Client: What surface of the target does this binder cover?

Consultant: An exposed strand edge and its neighbouring loops, plus part of the tail, on a polymer-forming cytoskeletal protein from Acidobacteriota. Nothing here is measured: structures and outcomes alike are computed predictions.

Client: The target's sequence is: MIGGRKGGGTLNGFLDRGARFEGTLTFEDTFRIDGVLKGKVVTKNELIIGDGAAIDAEIHVGRLSVSGNVRGVIYARERVEVHAGARLQAEIHTPSLLVEDGAVIQGPVETGPQVGRAPGTASDPAIPAISVSPAPKKS

The starting minibinder, our first baseline, is: MRVYVWVRKKDVSPAQRREMRRRLGLYYDEDDGYYFVARNYSPELMRFLSSLGIPLDLRFRRAQ

Structure prediction before any mutation:
Amino acid sequence: MIGGRKGGGTLNGFLDRGARFEGTLTFEDTFRIDGVLKGKVVTKNELIIGDGAAIDAEIHVGRLSVSGNVRGVIYARERVEVHAGARLQAEIHTPSLLVEDGAVIQGPVETGPQVGRAPGTASDPAIPAISVSPAPKKS
Amino acid sequence: MRVYVWVRKKDVSPAQRREMRRRLGLYYDEDDGYYFVARNYSPELMRFLSSLGIPLDLRFRRAQ
Repeated sequence: MIGGRKGGGTLNGFLDRGARFEGTLTFEDTFRIDGVLKGKVVTKNELIIGDGAAIDAEIHVGRLSVSGNVRGVIYARERVEVHAGARLQAEIHTPSLLVEDGAVIQGPVETGPQVGRAPGTASDPAIPAISVSPAPKKS
Repeated sequence: MRVYVWVRKKDVSPAQRREMRRRLGLYYDEDDGYYFVARNYSPELMRFLSSLGIPLDLRFRRAQ
């Protein structure tokens, strides 16, 4: 189901516990990561980092919810929520920061109006309109 | 949901390229030094991409 379906319609697990990804992840809806990610995340929407996750990334999101481990830098244009059990060794930029009892944050924190944007290019990818076939274009 | 996958050609060995072709089928050689493939989202696809152990650009878009 797409757009409004099962487990919450727009929520998808990207990395199950035990899986690893390196690179850039860009999405339009809410995504949840329970595994290991290294690299960069870009969305206008929400990223949910589960309690088993280990993230080492440059994060550009609308909203961020963290229950796991994060290293790197966070730009959240709307809000960051750091839940009990979360451990962040990260630079955090957001207009709104909620920290639950028991969470750990080690790093610079910048909050206030207009905070949460990095210089850069957190834009949607160019999606090809080409209808593709199973045969490779080259090998 | 569709998943669009870009991978730098320099990060892909010939063996990995063959595995991607075998598992994913079609891919394109983009002008900027990338291979490209588009597939429907599935947990199996994510596990395969994760298993390659190479840097990937993944973009997720709601299907029409």

What does R61D do? The binder's R61 rests against target E28 and I127.

Consultant: Computed binding holds about level, so the baseline stays. The binder shifts, with D61 near the like charge of target E28, which suggests the arginine's contacts are dispensable.

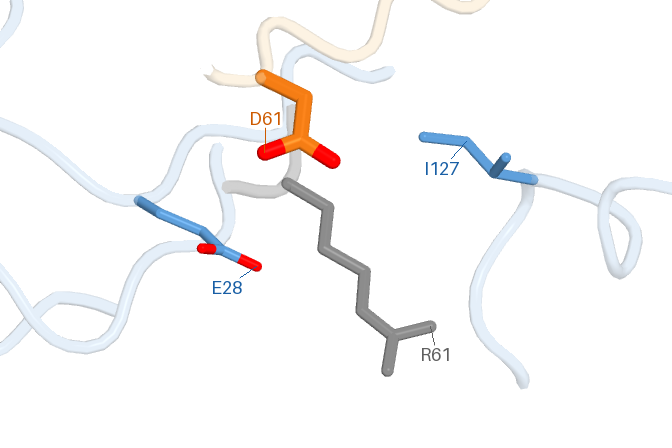
R61D beside target E28 and I127, with the old side chain gray, the new one orange and target residues blue. Each close-up shows one of several predicted models, with close polar atoms joined by dashes; some don't hold up in repeat predictions, and the text doesn't count them.

Client: What about R21Y, I54K, R59Y and R62S? R21 has no lasting contact, I54 grazes target E22, R59 meets target T26 and P125, and R62 forms a salt bridge with target D29.

Consultant: Computed binding goes down, and no reliable pose emerges. Losing the salt bridge may contribute, but no mutation can be singled out.

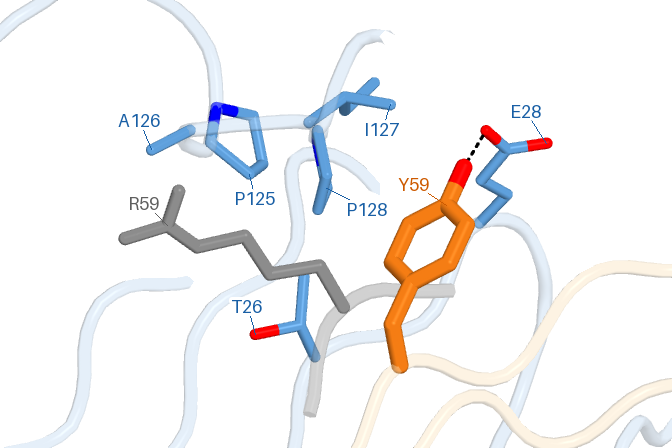
R59Y with target T26, E28 and P125 to P128.

Client: And P43R with L56F? P43 has no steady partner, while L56 lies against target F21 and makes backbone hydrogen bonds with target E22 and T24.

Consultant: The pair sends computed binding down. R43 reaches target F14, and F56 keeps target F21 and E22 but loses the T24 bond. In the shifted pose, binder F60 also leaves target F14. The bulkier ring may disturb the strand pairing here.

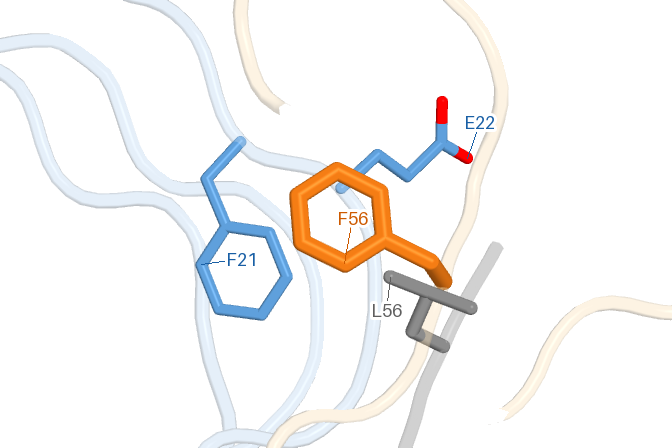
L56F beside target F21 and E22.

Client: Take R17K, D57A, L58Q and R61I. R17 has no regular contact, D57 brushes target T24, and R61 meets target E28 and I127. L58 nestles against target F14, F21 and L25, its backbone paired with T24 and T26.

Consultant: Computed binding goes far down, with no dependable pose. Polar glutamine in that hydrophobic patch is a plausible cause, though this mutant cannot isolate it.

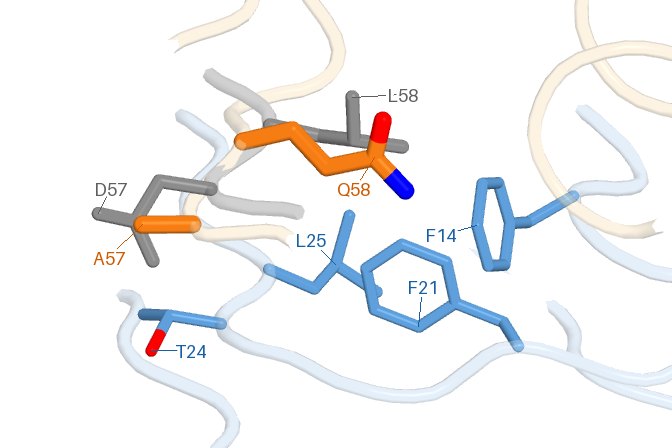
L58Q and D57A laid onto the baseline pose, with target F14, F21, T24 and L25.

Client: Y41L? That loop tyrosine hydrogen-bonds to the backbone of target G13.

Consultant: There is little change in computed binding. The binder shifts and L41 only skims target G13 and F14, so that hydrogen bond seems optional.

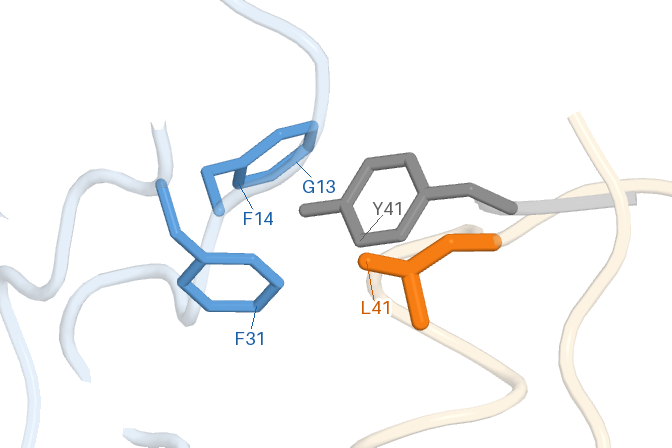
Y41L near target G13, F14 and F31, with the old binder laid onto the new pose.

Client: What does L58K do alone, replacing the strand leucine that faces target F14, F21 and L25?

Consultant: Computed binding goes down sharply, and the binder cannot be placed with confidence. Burying a charge among hydrophobic side chains is costly, and probably undoes the backbone pairing too.

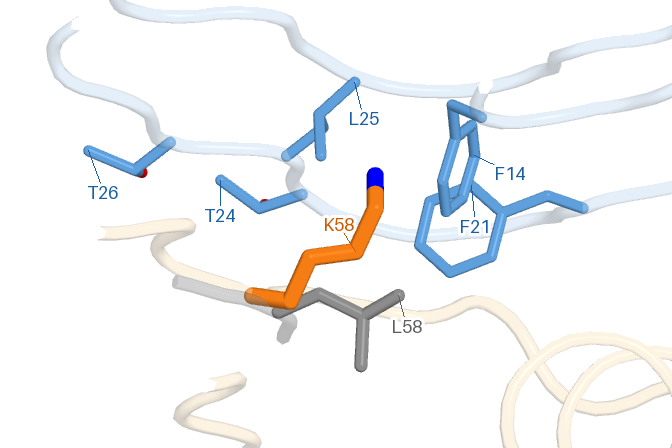
L58K laid onto the baseline pose, with target F14, F21 and T24 to T26.

Client: And P43R by itself, at that helix position without a steady partner?

Consultant: Computed binding goes up, making this the baseline. R43 lies on target F14 and forms a salt bridge with target D16, which likely outweighs binder M46 and F60 slipping off F14. The comparison implicates L56F in the earlier pair's decline.

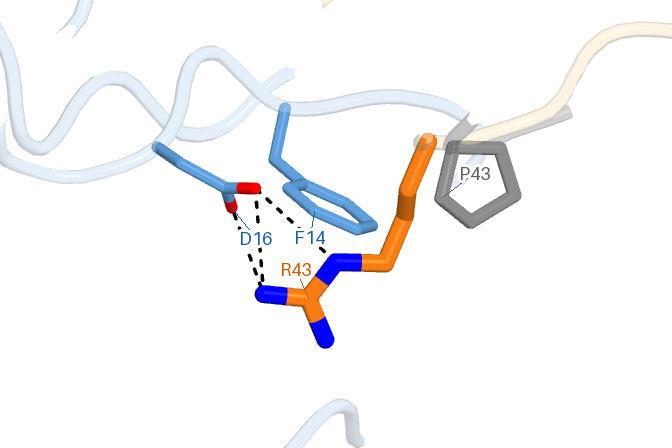
P43R near target F14 and D16, with the old binder laid onto the new pose.

Client: How about G25Y, Y27V, Y41S and I54N? G25 has no lasting contact, Y27 touches target A135, Y41 now engages target G13 and F14, and I54 grazes target E22.

Consultant: Computed binding goes down a long way. N54 leans on target E22, but the other new residues find no steady partner, and binder S50 loses its bond to target R20. Shedding the tyrosines' contacts may contribute, though the effects cannot be separated.

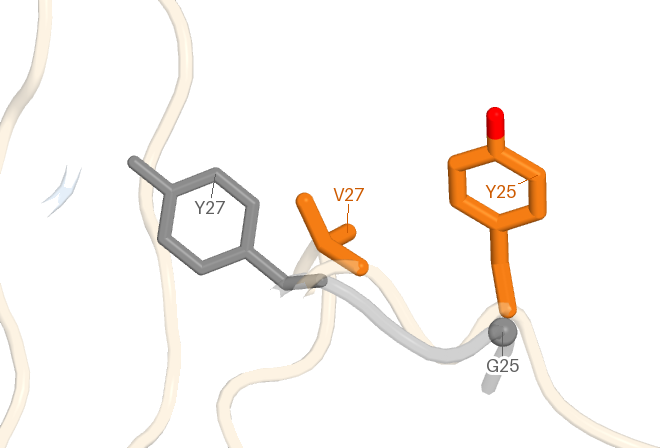
Y27V and G25Y, with the old binder laid onto the new pose.

Client: Consider Y28R, L45I, S50Y and R59T. Y28 and L45 lack regular contacts, S50 hydrogen-bonds to the backbone of target R20, and R59 meets target T26 and I127.

Consultant: Up goes computed binding, and all four join the baseline. Y50 covers target L15, A19 and F21 and bonds to the backbone of F14, as binder Y41 loses its own bond there. T59 keeps the old partners, R28 brushes target I130, and I45 stays uninvolved. The wider coverage might help, but the credit belongs to the set.

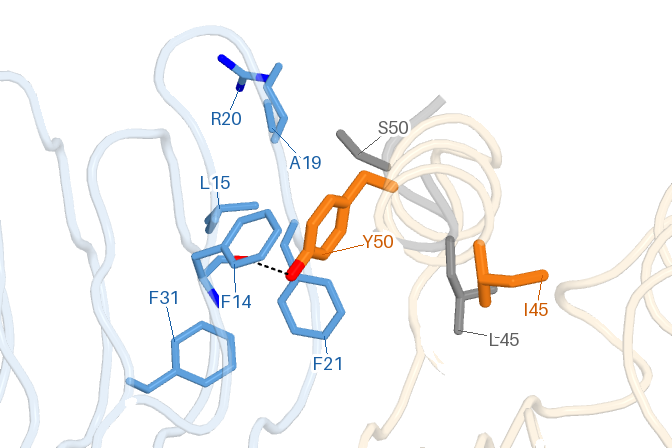
S50Y and L45I with target F14, L15, A19 to F21 and F31.

Client: What of L56F alone? L56 still touches target F21 and pairs with target E22 and T24.

Consultant: Computed binding hardly moves, so leucine stays. F56 keeps target F21 and E22, while both it and binder D57 lose a hydrogen bond to target T24. The ring's packing may offset that in this setting.

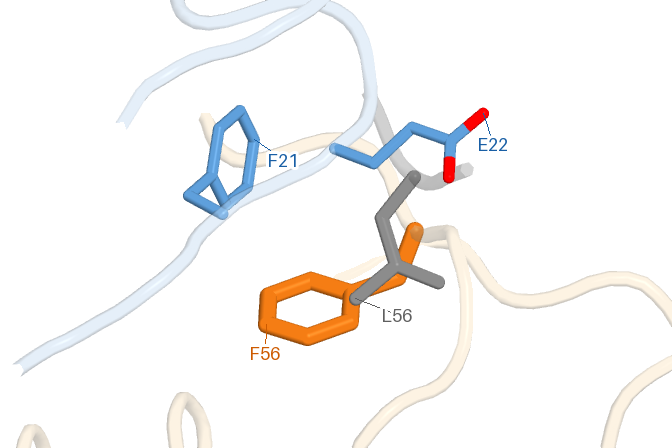
L56F with target F21 and E22.

Client: D57N? This strand aspartate rests on target T24 and hydrogen-bonds to its backbone and side chain.

Consultant: Computed binding is about the same, and the mutation is not kept. N57 loses the backbone bond but still touches and hydrogen-bonds to target T24, so a similarly shaped amide apparently suffices.

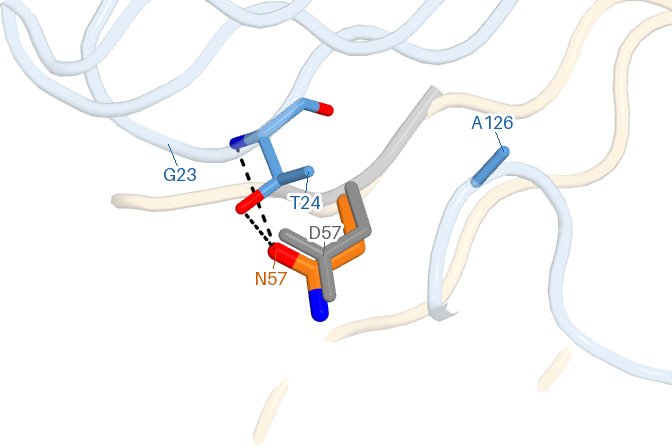
D57N beside target G23, T24 and A126.

Client: And L56W, at the loop position against target F21 and E22?

Consultant: That takes computed binding far down, leaving no trustworthy pose. Tryptophan is probably too large for a site that can accommodate leucine or phenylalanine.

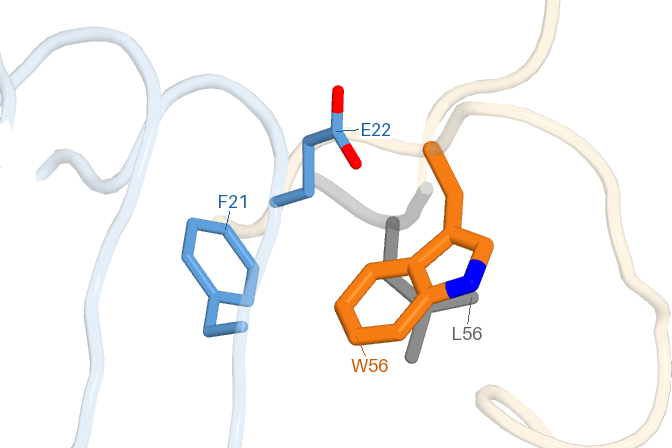
L56W beside target F21 and E22.

Client: E30L? The binder's E30 sits in a loop without a lasting target contact.

Consultant: Computed binding stays level. The pose moves, but L30 finds no partner either, presumably why it matters little.

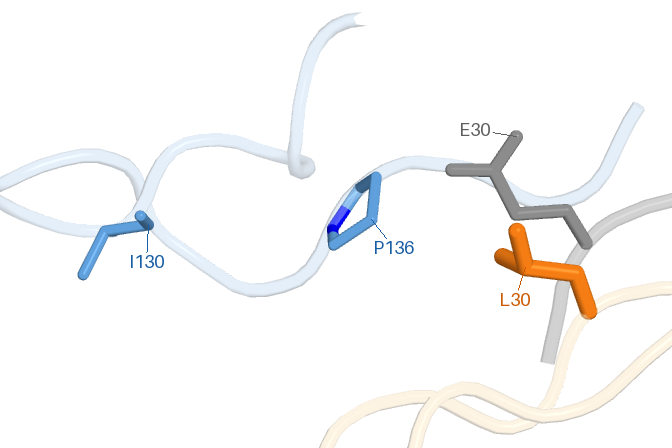
E30L with target I130 and P136.

Client: What about R28L with R62H? R28 skims target I130, and R62 has its salt bridge with target D29.

Consultant: Computed binding is essentially unchanged, and the baseline stands. L28 settles on target P128, while H62 touches and hydrogen-bonds to target D29, perhaps standing in for the salt bridge.

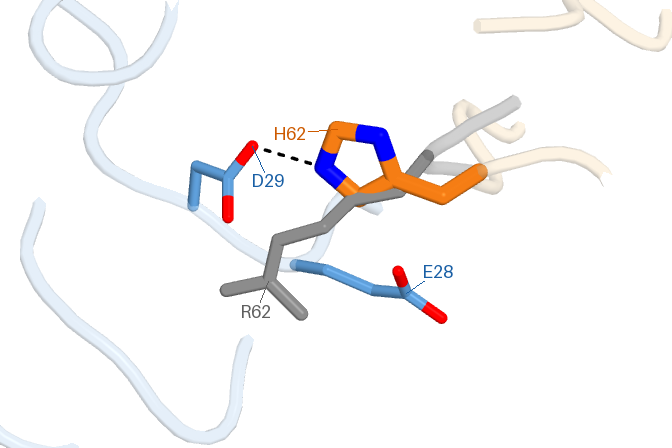
R62H near target E28 and D29, with the old binder laid onto the new pose.

Client: And Y50S with L56F? Y50 engages target F14, L15, A19 and F21, and L56 meets target F21, E22 and T24.

Consultant: Computed binding goes up by a large margin, and this becomes the baseline. S50 touches target A19 and regains the R20 backbone bond; F56 keeps target F21 and E22 but not T24. As the binder shifts, its Y41, R43 and M46 gain contacts with target F14, D16 and L15, respectively. Since L56F alone is neutral, serine makes the difference alongside F56, perhaps by letting the helix settle closer.

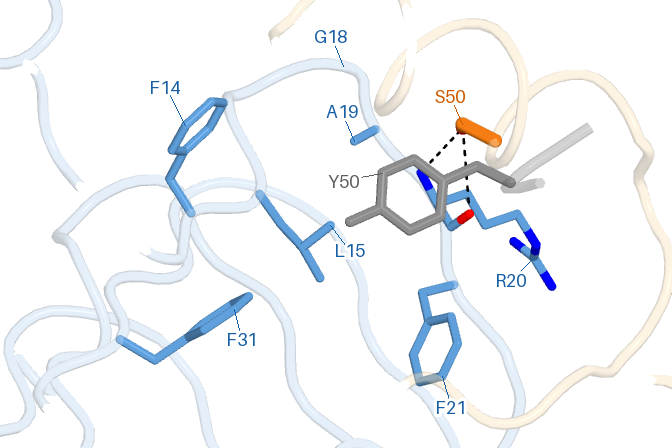
Y50S with target F14, L15, G18 to F21 and F31.

Client: Take M1R, D29E, R43H and D57G. M1 touches target N12, the binder's own D29 has no steady partner, R43 holds target F14 and D16, and D57 bonds to target T24.

Consultant: Computed binding goes steeply down, without a reliable pose. Histidine could forfeit the salt bridge and glycine could loosen the strand, but neither is isolated.

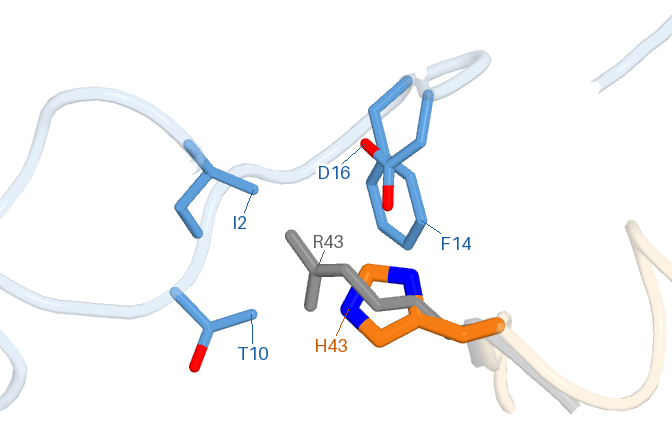
R43H laid onto the baseline pose, with target I2, T10, F14 and D16.

Client: D57T? Here D57 rests on target T24 and bonds to its backbone.

Consultant: Computed binding goes down heavily. T57 touches target T24 without a hydrogen bond, and binder L58 leaves target L25, although binder F56 and T59 gain bonds to target T24 and T26. Unlike asparagine, branched threonine may be unable to mimic aspartate, but the contacts don't fully explain so large a drop.

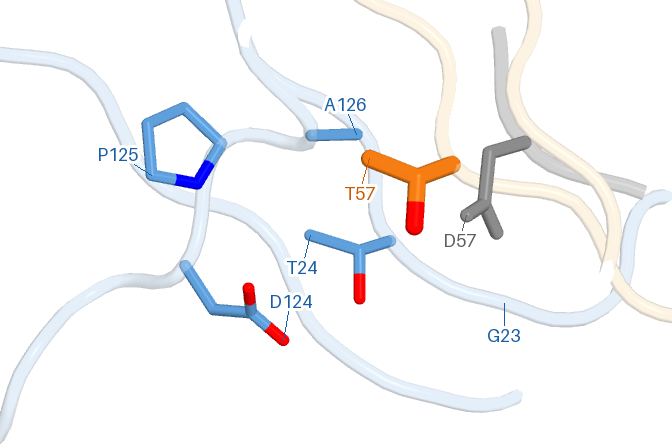
D57T with target G23, T24 and D124 to A126.

Client: Which design comes out best overall?

Consultant: The one carrying Y28R, P43R, L45I, L56F and R59T, with computed binding far above the start and a confidently predicted interface: MRVYVWVRKKDVSPAQRREMRRRLGLYRDEDDGYYFVARNYSREIMRFLSSLGIPFDLTFRRAQ

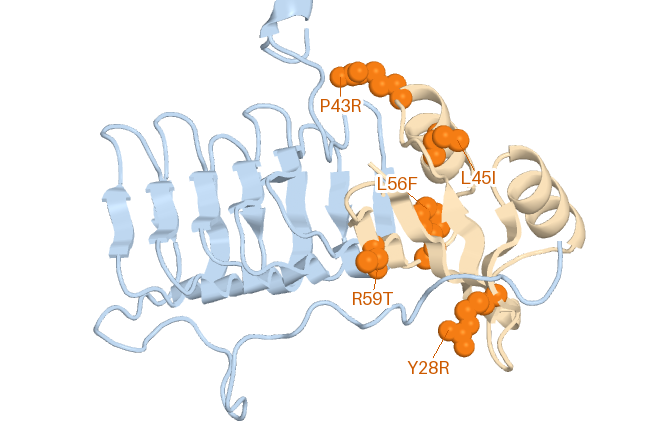
The final complex, with the target pale blue, the binder pale orange and side chains that differ from the start as orange spheres.

Client: So what does this target want from a binder?

Consultant: The predictions favor a binder strand paired with the backbone of target E22, T24 and T26, laying hydrophobic L58 and F60 over target F21, L25, F27 and F31. Binder position 57 suits aspartate or asparagine, hydrogen-bonded to target T24. On the helix, they favor arginine at 43 for target F14 and D16, and small serine at 50 when 56 is phenylalanine. That combination depends on context: it fares well with Y28R, L45I and R59T, and poorly without them. Binder positions 30, 41, 61 and 62 tolerate some change.

For predicted binding, avoid lysine and probably other polar residues at 58, tryptophan at 56, and threonine at 57.